Researcher: The target is a VOC domain-containing protein from Bacillota, and the site mixes aromatic and aliphatic side chains with charged ones. How can a nanobody cover the oily parts while giving the charges suitable partners?

The target sequence is: MVNGRILGIAYNVIPVKNAKKSGEWFVSHFGFNIRNDRGNYISLFRDNRPIIDLIESDNDTRAVFEVNGRSRWVVTFFTDDIESLHMRLTSEGVTTRPISNEGIYGKFFVFEDLDGNLFDVWEHKDCELIF

The starting nanobody is: EVQLLESGGGLVQPGGSLRLSCAASGFTLRSYPMSWVRQAPGKGPEWVSGITGKSGDTYYADSVKGRFTISRDNSKNTLYLQMNSLRAEDTAVYYCARHNLYFRDGGDDYRGQGTLVTVSS

Computed backbone of the complex, before any changes:
């Protein structure tokens, strides 16, 4: 066994225009808890588990990149009920793409935050994640 | 070590049937998404059918829906593909493939040697 191994991702940092406004947006739509609120930097938790951090960026920087002319997300969340979540987010005015059924890999959809950051959502019946 | 051994291929007339088997060793079959992939001469690989892990949900390419059935026997650690109403365009080497649950756009991480199916009158 090799010492000094990476054990996993602790959390991801997302650039935003206004950390307070984005933090409240995520609380409103996803029920996360705000922690480490330093005005321009906010940590979002679900219970005692870190999910993402929000940091105000100097420029119009977004957590997206292009692949074959299409914008791609950096972060994938998972859910236990993708249809209900998709319906609720859409009814609450969140920009969502249609649910994509990827067969043996499960179901996915993409949503957009206030600043145009893209996030993927994944559901799979066989996923036993410990979050 | 992970091993996948396909068998059951052969020469069959159009309209005929074949049953392919894939004996898995080195891992528990029902813990992984599994699929059948085929490669016709001079063409790239084509996904044919898949089955999820514990849930056992099945999926098919449009070209084989209604003719092919994927199944498994978890007690024998074996994956199957029942192929009915075979056509000339089904001629290919068929591979059993194991996938990683966490790769959205992923390919397989293990594939067997393949078994040849030839559909010819």
């Amino acid at each position: 066994m090799v010492n000094g191994r990476i054990l996993g991702i602790a959390y991801n940092v997302i650039p935003v225009k206004n950390a307070k406004k984005s933090g409240e947006w995520f609380v409103s739509h996803f029920g996360f808890n705000i922690r480490n609120d330093r005005g321009n930097y906010i940590s979002l938790f679900r219970d005692n588990r870190p999910i993402i951090d929000l940091i105000e960026s100097d420029n119009d920087t977004r957590a997206v990149f292009e692949v074959n002319g299409r914008s791609r997300w950096v972060v994938t969340f998972f859910t236990d009920d993708i249809e209900s979540l998709h319906m609720r987010l859409t009814s609450e005015g969140v920009t969502t793409r249609p649910i994509s059924n990827e067969g043996i890999y499960g179901k996915f959809f993409v949503f957009e935050d206030l600043d145009g950051n893209l996030f993927d959502v994944w559901e799979h019946k066989d996923c036993e994640l410990i979050f | 070590e992970v091993q996948l051994l396909e068998s059951g291929g052969g020469l069959v007339q159009p309209g005929g049937s074949l049953r392919l088997s894939c004996a898995a060793s080195g891992f528990t079959l029902r813990s992984y998404p599994m699929s059948w992939v085929r490669q016709a001469p001079g063409k790239g690989p084509e996904w044919v059918s898949g089955i999820t892990g514990k849930s056992g949900d099945t999926y098919y390419a449009d070209s084989v829906k209604g003719r092919f059935t994927i199944s498994r026997d978890n007690s024998k650690n074996t994956l199957y593909l029942q192929m009915n109403s075979l056509r000339a365009e089904d001629t290919a080497v068929y591979y059993c493939a194991r996938h990683n649950l966490y790769f959205r756009d992923g390919g397989d991480d293990y594939r067997g040697q393949g078994t040849l199916v030839t559909v010819s009158s």

Modeller: Every structure and effect on binding here comes from computation, with no measurement behind it. Numbering is sequential along each chain rather than by an antibody scheme.

Researcher: The first trial is G53N, in the binder's CDR2. What happens?

Modeller: Predicted affinity decreases. Gly53 makes a backbone hydrogen bond to target Asp126, and with asparagine no reliable binding pose emerges. A side chain may be hard to accommodate here.

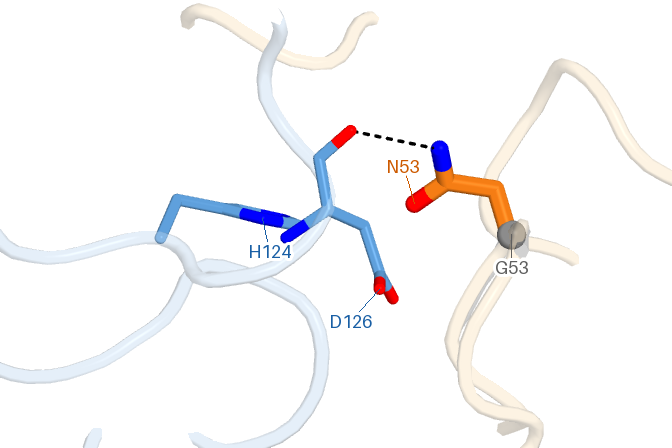
G53N near target His124 and Asp126, with the old residue gray, the new one orange and the target's residues blue. Dashes in these pictures mark polar contacts in a single prediction; only those that persist from model to model count as bonds in the text.

Researcher: What about L29F in CDR1 with D105F in CDR3?

Modeller: Predicted affinity increases greatly, and both swaps are kept. Binder position 29 has no steady target contact before or after. Position 105 trades a salt bridge with target Arg72 for packing against target Trp73. Aromatic packing is a plausible cause, but neither swap is tested alone.

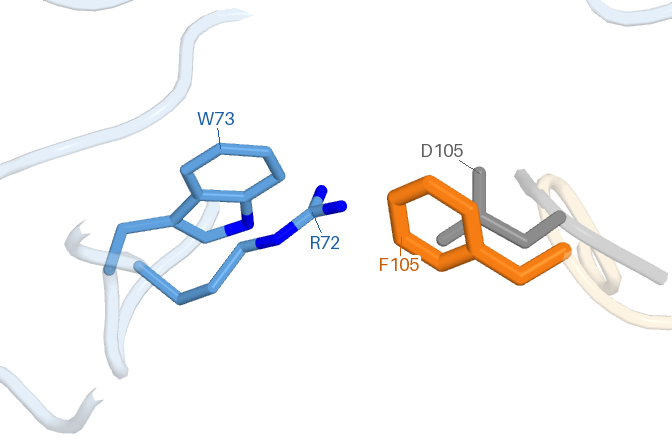
D105F beside target Arg72 and Trp73.

Researcher: How does R104N fare on that background?

Modeller: It is predicted to destabilize the complex severely. The binder's Arg104 lies against target Trp73 and Phe108 and forms salt bridges with target Glu102 and Asp120. Asparagine, short and neutral, probably cannot do either job, and the binder's placement becomes uncertain.

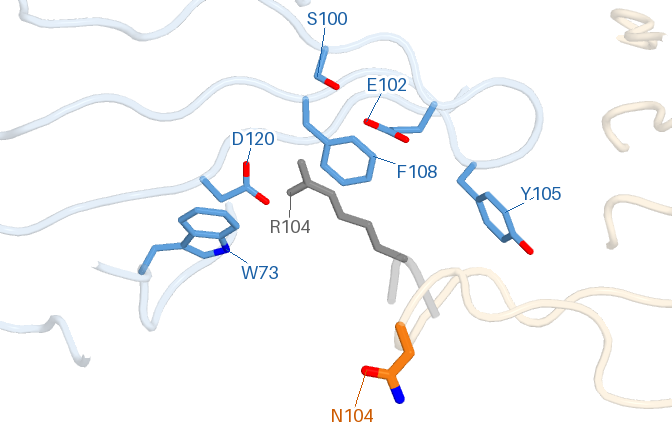
R104N among target Trp73, Glu102, Phe108 and Asp120.

Researcher: And K54R together with H99Y?

Modeller: Predicted affinity decreases sharply. Binder Lys54 has a backbone hydrogen bond to target Asp126 and a salt bridge with Glu128. Binder His99 rests on target Ile104 and Tyr105, hydrogen bonding to the latter. Arginine keeps the charge, so the bulkier tyrosine may be the problem, but there is no dependable structure and either swap could be responsible.

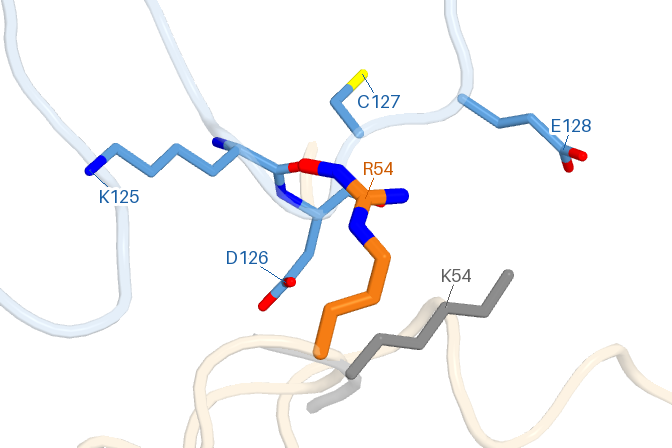
K54R alongside target Lys125, Asp126, Cys127 and Glu128.

Researcher: What does S55D do?

Modeller: It causes a large decrease in predicted affinity. Binder Ser55 touches target Lys125 and hydrogen bonds to target Asp126 through both backbone and side chain. The variant has no trustworthy pose, perhaps because a hydroxyl donor becomes a carboxylate that Asp126 repels.

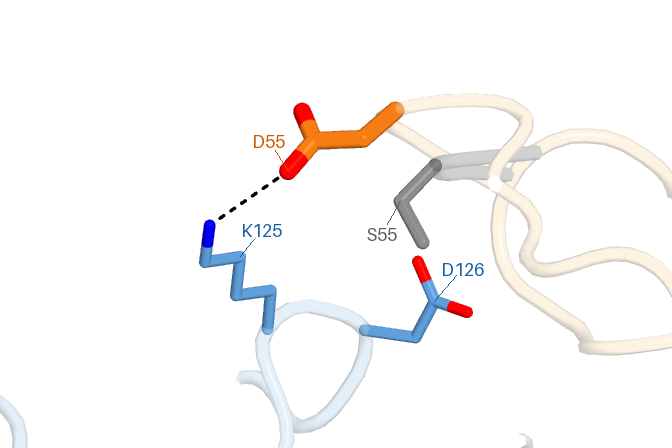
S55D next to target Lys125 and Asp126.

Researcher: What follows from L101I in CDR3?

Modeller: This swap is predicted to stabilize the complex and joins the best design so far. Both isomers contact target Trp122 and His124, while the third partner shifts from Asp126 to Cys127. Branching nearer the backbone may fit this aromatic surface better.

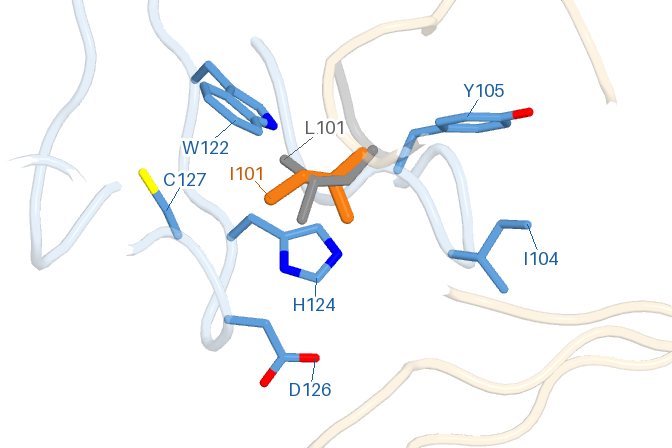
L101I with target Trp122, His124, Asp126 and Cys127.

Researcher: Then T52A with I101L?

Modeller: Predicted affinity decreases steeply. Binder Thr52 sits against target Ile104 and His124, and Ile101 against target Trp122, His124 and Cys127, but the variant cannot be placed reliably. Restoring leucine only undoes a moderate gain, so trimming threonine probably adds to the loss.

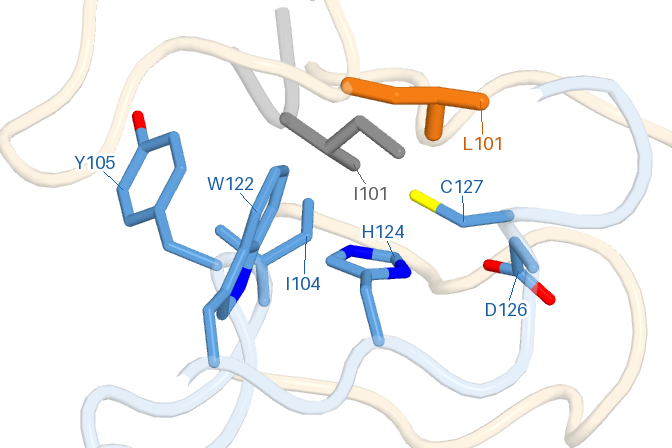
I101L near target Ile104, Trp122, His124 and Cys127.

Researcher: How about D108E?

Modeller: Predicted affinity is essentially unchanged, so the binder keeps Asp108. Either acid only grazes target Tyr105, which may be why the extra length matters little.

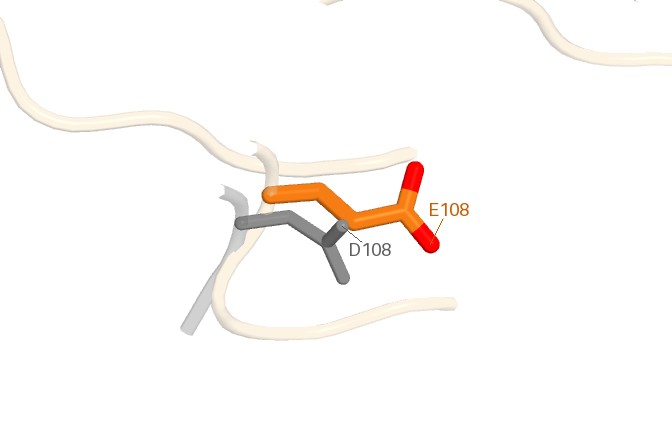
D108E, with no target residue close enough to be drawn.

Researcher: What happens with G53A?

Modeller: It is predicted to destabilize the complex. Alanine keeps the backbone hydrogen bond to target Asp126 and adds packing there, so the contacts don't explain the loss. Since asparagine also loses, the loop may need a backbone shape that glycine adopts most easily.

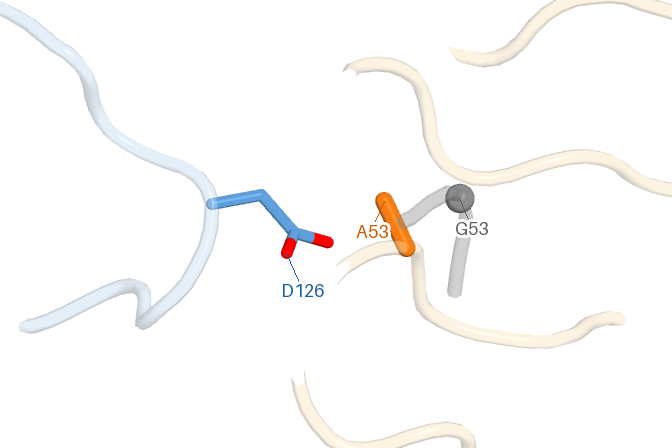
G53A beside target Asp126.

Researcher: And the pair G50P and R104A?

Modeller: Predicted affinity decreases. Binder Pro50 packs against target Ile104, which glycine hardly reaches. Ala104, however, has no steady contact, giving up arginine's salt bridges and its packing on the target's rings. That loss is a likely cause, though proline could also strain the backbone.

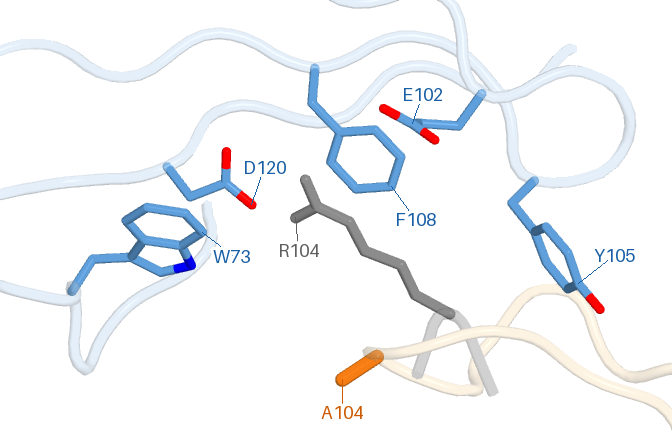
R104A among target Trp73, Glu102, Phe108 and Asp120.

Researcher: What is the effect of Y59L in CDR2?

Modeller: The complex is predicted to be destabilized. Binder Tyr59 covers target Gly103 and Ile104, whereas leucine reaches only Gly103. The broad ring seems better suited to spanning both.

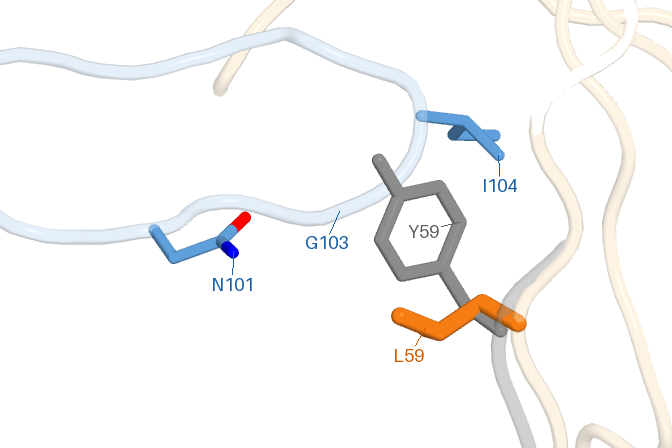
Y59L near target Asn101, Gly103 and Ile104.

Researcher: How does I101R compare with the best design so far?

Modeller: Predicted affinity decreases greatly. Isoleucine's contacts with target Trp122, His124 and Cys127 give way to an uncertain pose. A long, charged side chain probably fits poorly where a compact hydrocarbon sits, and it is costly to strip of water.

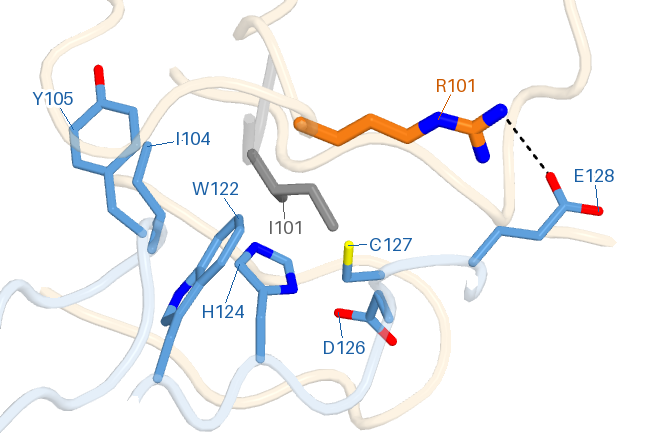
I101R with target Trp122, His124, Cys127 and their neighbours.

Researcher: What about I51Y?

Modeller: Here predicted affinity decreases. Old and new side chains alike only brush target Ile104, so the contacts offer no explanation. The ring might disturb the nanobody's own packing around CDR2.

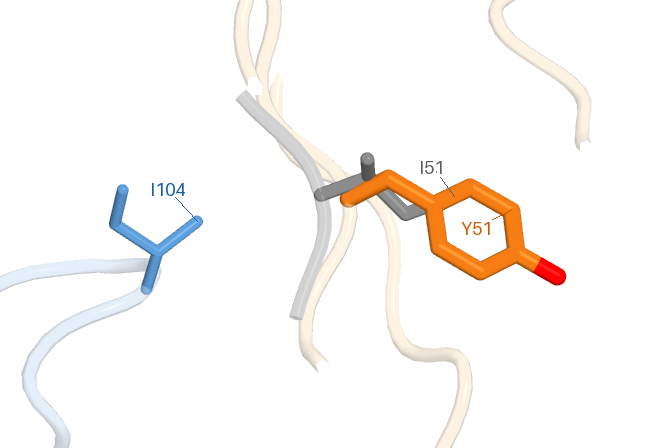
I51Y near target Ile104.

Researcher: And F103N, in CDR3?

Modeller: Predicted affinity stays about level, and the swap is not kept. Both residues make only marginal contact with target Tyr105, so the ring appears dispensable.

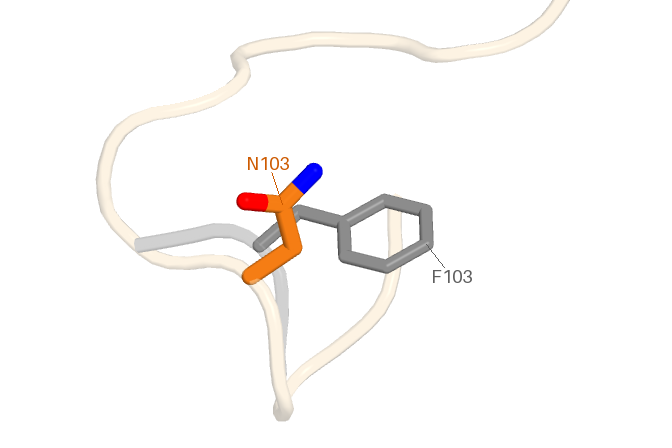
F103N, with no target residue near enough to show.

Researcher: What comes of S55K with R104Y?

Modeller: Together they are predicted to destabilize the complex greatly. They remove the serine hydroxyl that bonds to target Asp126 and the charge that pairs with target Glu102 and Asp120. Either loss could matter, and no reliable pose shows what the replacements do.

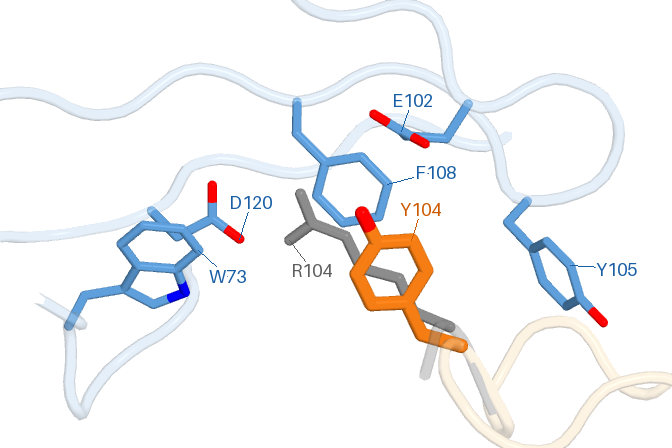
R104Y among target Trp73, Glu102, Phe108 and Asp120.

Researcher: How does P33W in CDR1 turn out?

Modeller: Predicted affinity decreases sharply. Binder Pro33 rests against target Ile104, and with tryptophan the binding geometry is unresolved. The large indole probably lacks room there.

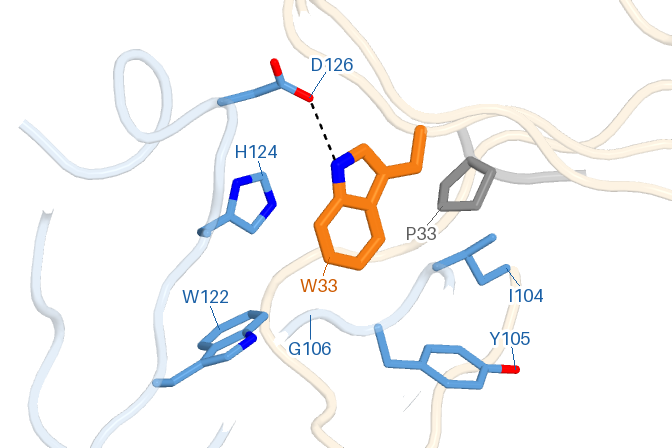
P33W near target Ile104, Tyr105, Trp122 and His124.

Researcher: What about S55Y combined with Y102W?

Modeller: The pair is predicted to destabilize the complex. Binder Tyr55 packs against target Lys125 and Asp126 and keeps the backbone hydrogen bond, but loses serine's side-chain bond. Binder Trp102 retains target Trp122 and adds Phe78 and Cys127. Elsewhere, binder Lys54 gains packing on target Asp126, and binder Gly107 a backbone hydrogen bond to target Tyr105. The lost serine bond may outweigh these additions, though the two swaps cannot be separated.

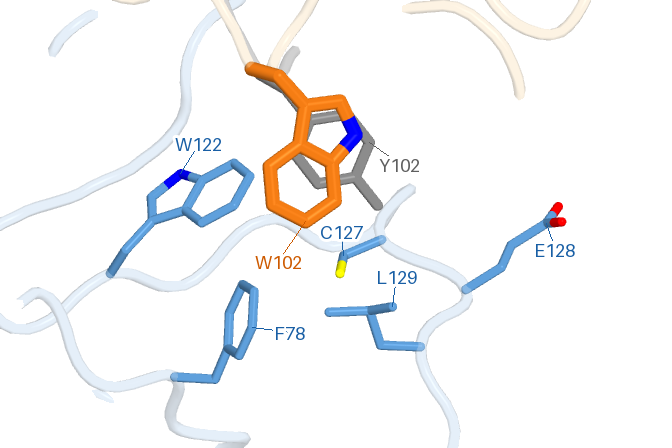
Y102W beside target Phe78, Trp122 and Cys127.

Researcher: And F103I?

Modeller: Predicted affinity increases, and the swap is kept. Isoleucine, like phenylalanine, scarcely meets target Tyr105, but binder Gly107 gains a backbone hydrogen bond to that residue. Isoleucine may help shape CDR3 in a way that phenylalanine and asparagine do not.

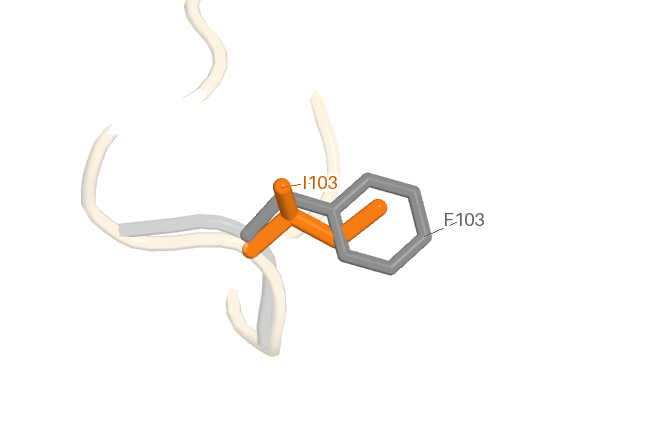
F103I, with no target residue within drawing range.

Researcher: Which design is best overall?

Modeller: The one carrying L29F, L101I, F103I and D105F, with predicted affinity far above that of the start: EVQLLESGGGLVQPGGSLRLSCAASGFTFRSYPMSWVRQAPGKGPEWVSGITGKSGDTYYADSVKGRFTISRDNSKNTLYLQMNSLRAEDTAVYYCARHNIYIRFGGDDYRGQGTLVTVSS

Its interface is modelled with moderate confidence, and some contacts differ from earlier models. Binder Ile101 meets target Asp126 instead of Cys127, and neither Phe105 nor Arg104 shows steady packing on target Trp73, so the aromatic explanation for D105F remains tentative.

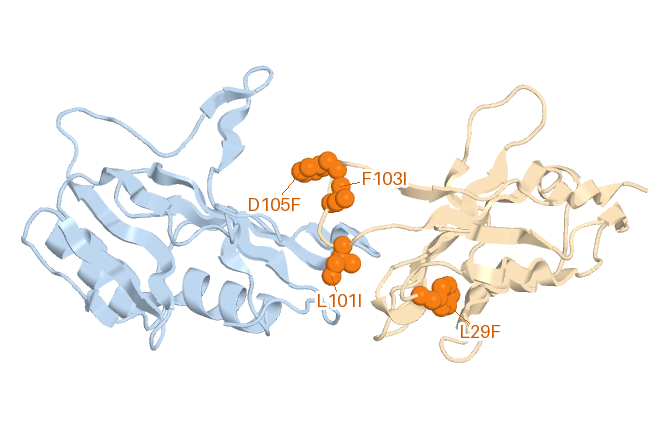
The final complex, with the target pale blue, the binder pale orange and side chains that differ from the start as orange spheres.

Researcher: So what does this target want from a binder?

Modeller: The predictions favor close packing around target Ile104, supplied by the binder's Pro33, Thr52, Tyr59 and His99. Along the target loop from Lys125 to Glu128, they favor a polar CDR2, with glycine at 53, serine at 55 to bond with target Asp126, and Lys54 and Asp57 opposite target Glu128 and Lys125.

In CDR3, they favor arginine at 104 for target Glu102 and Asp120, with isoleucine at 101 and the ring of Tyr102 against target Trp122. Binder Ile103 and the pair Phe29 and Phe105 are also preferred, though they show little direct contact in the final model.

They argue against any move from glycine tried at binder position 53, bulk at 33, an acid at 55, leucine at 59, tyrosine at 51, positive charge at 101 and losing the arginine at 104. Extra contacts alone do not ensure higher predicted affinity, and the favored designs refine their nonpolar side chains while keeping partners for target Glu102, Asp120 and Asp126.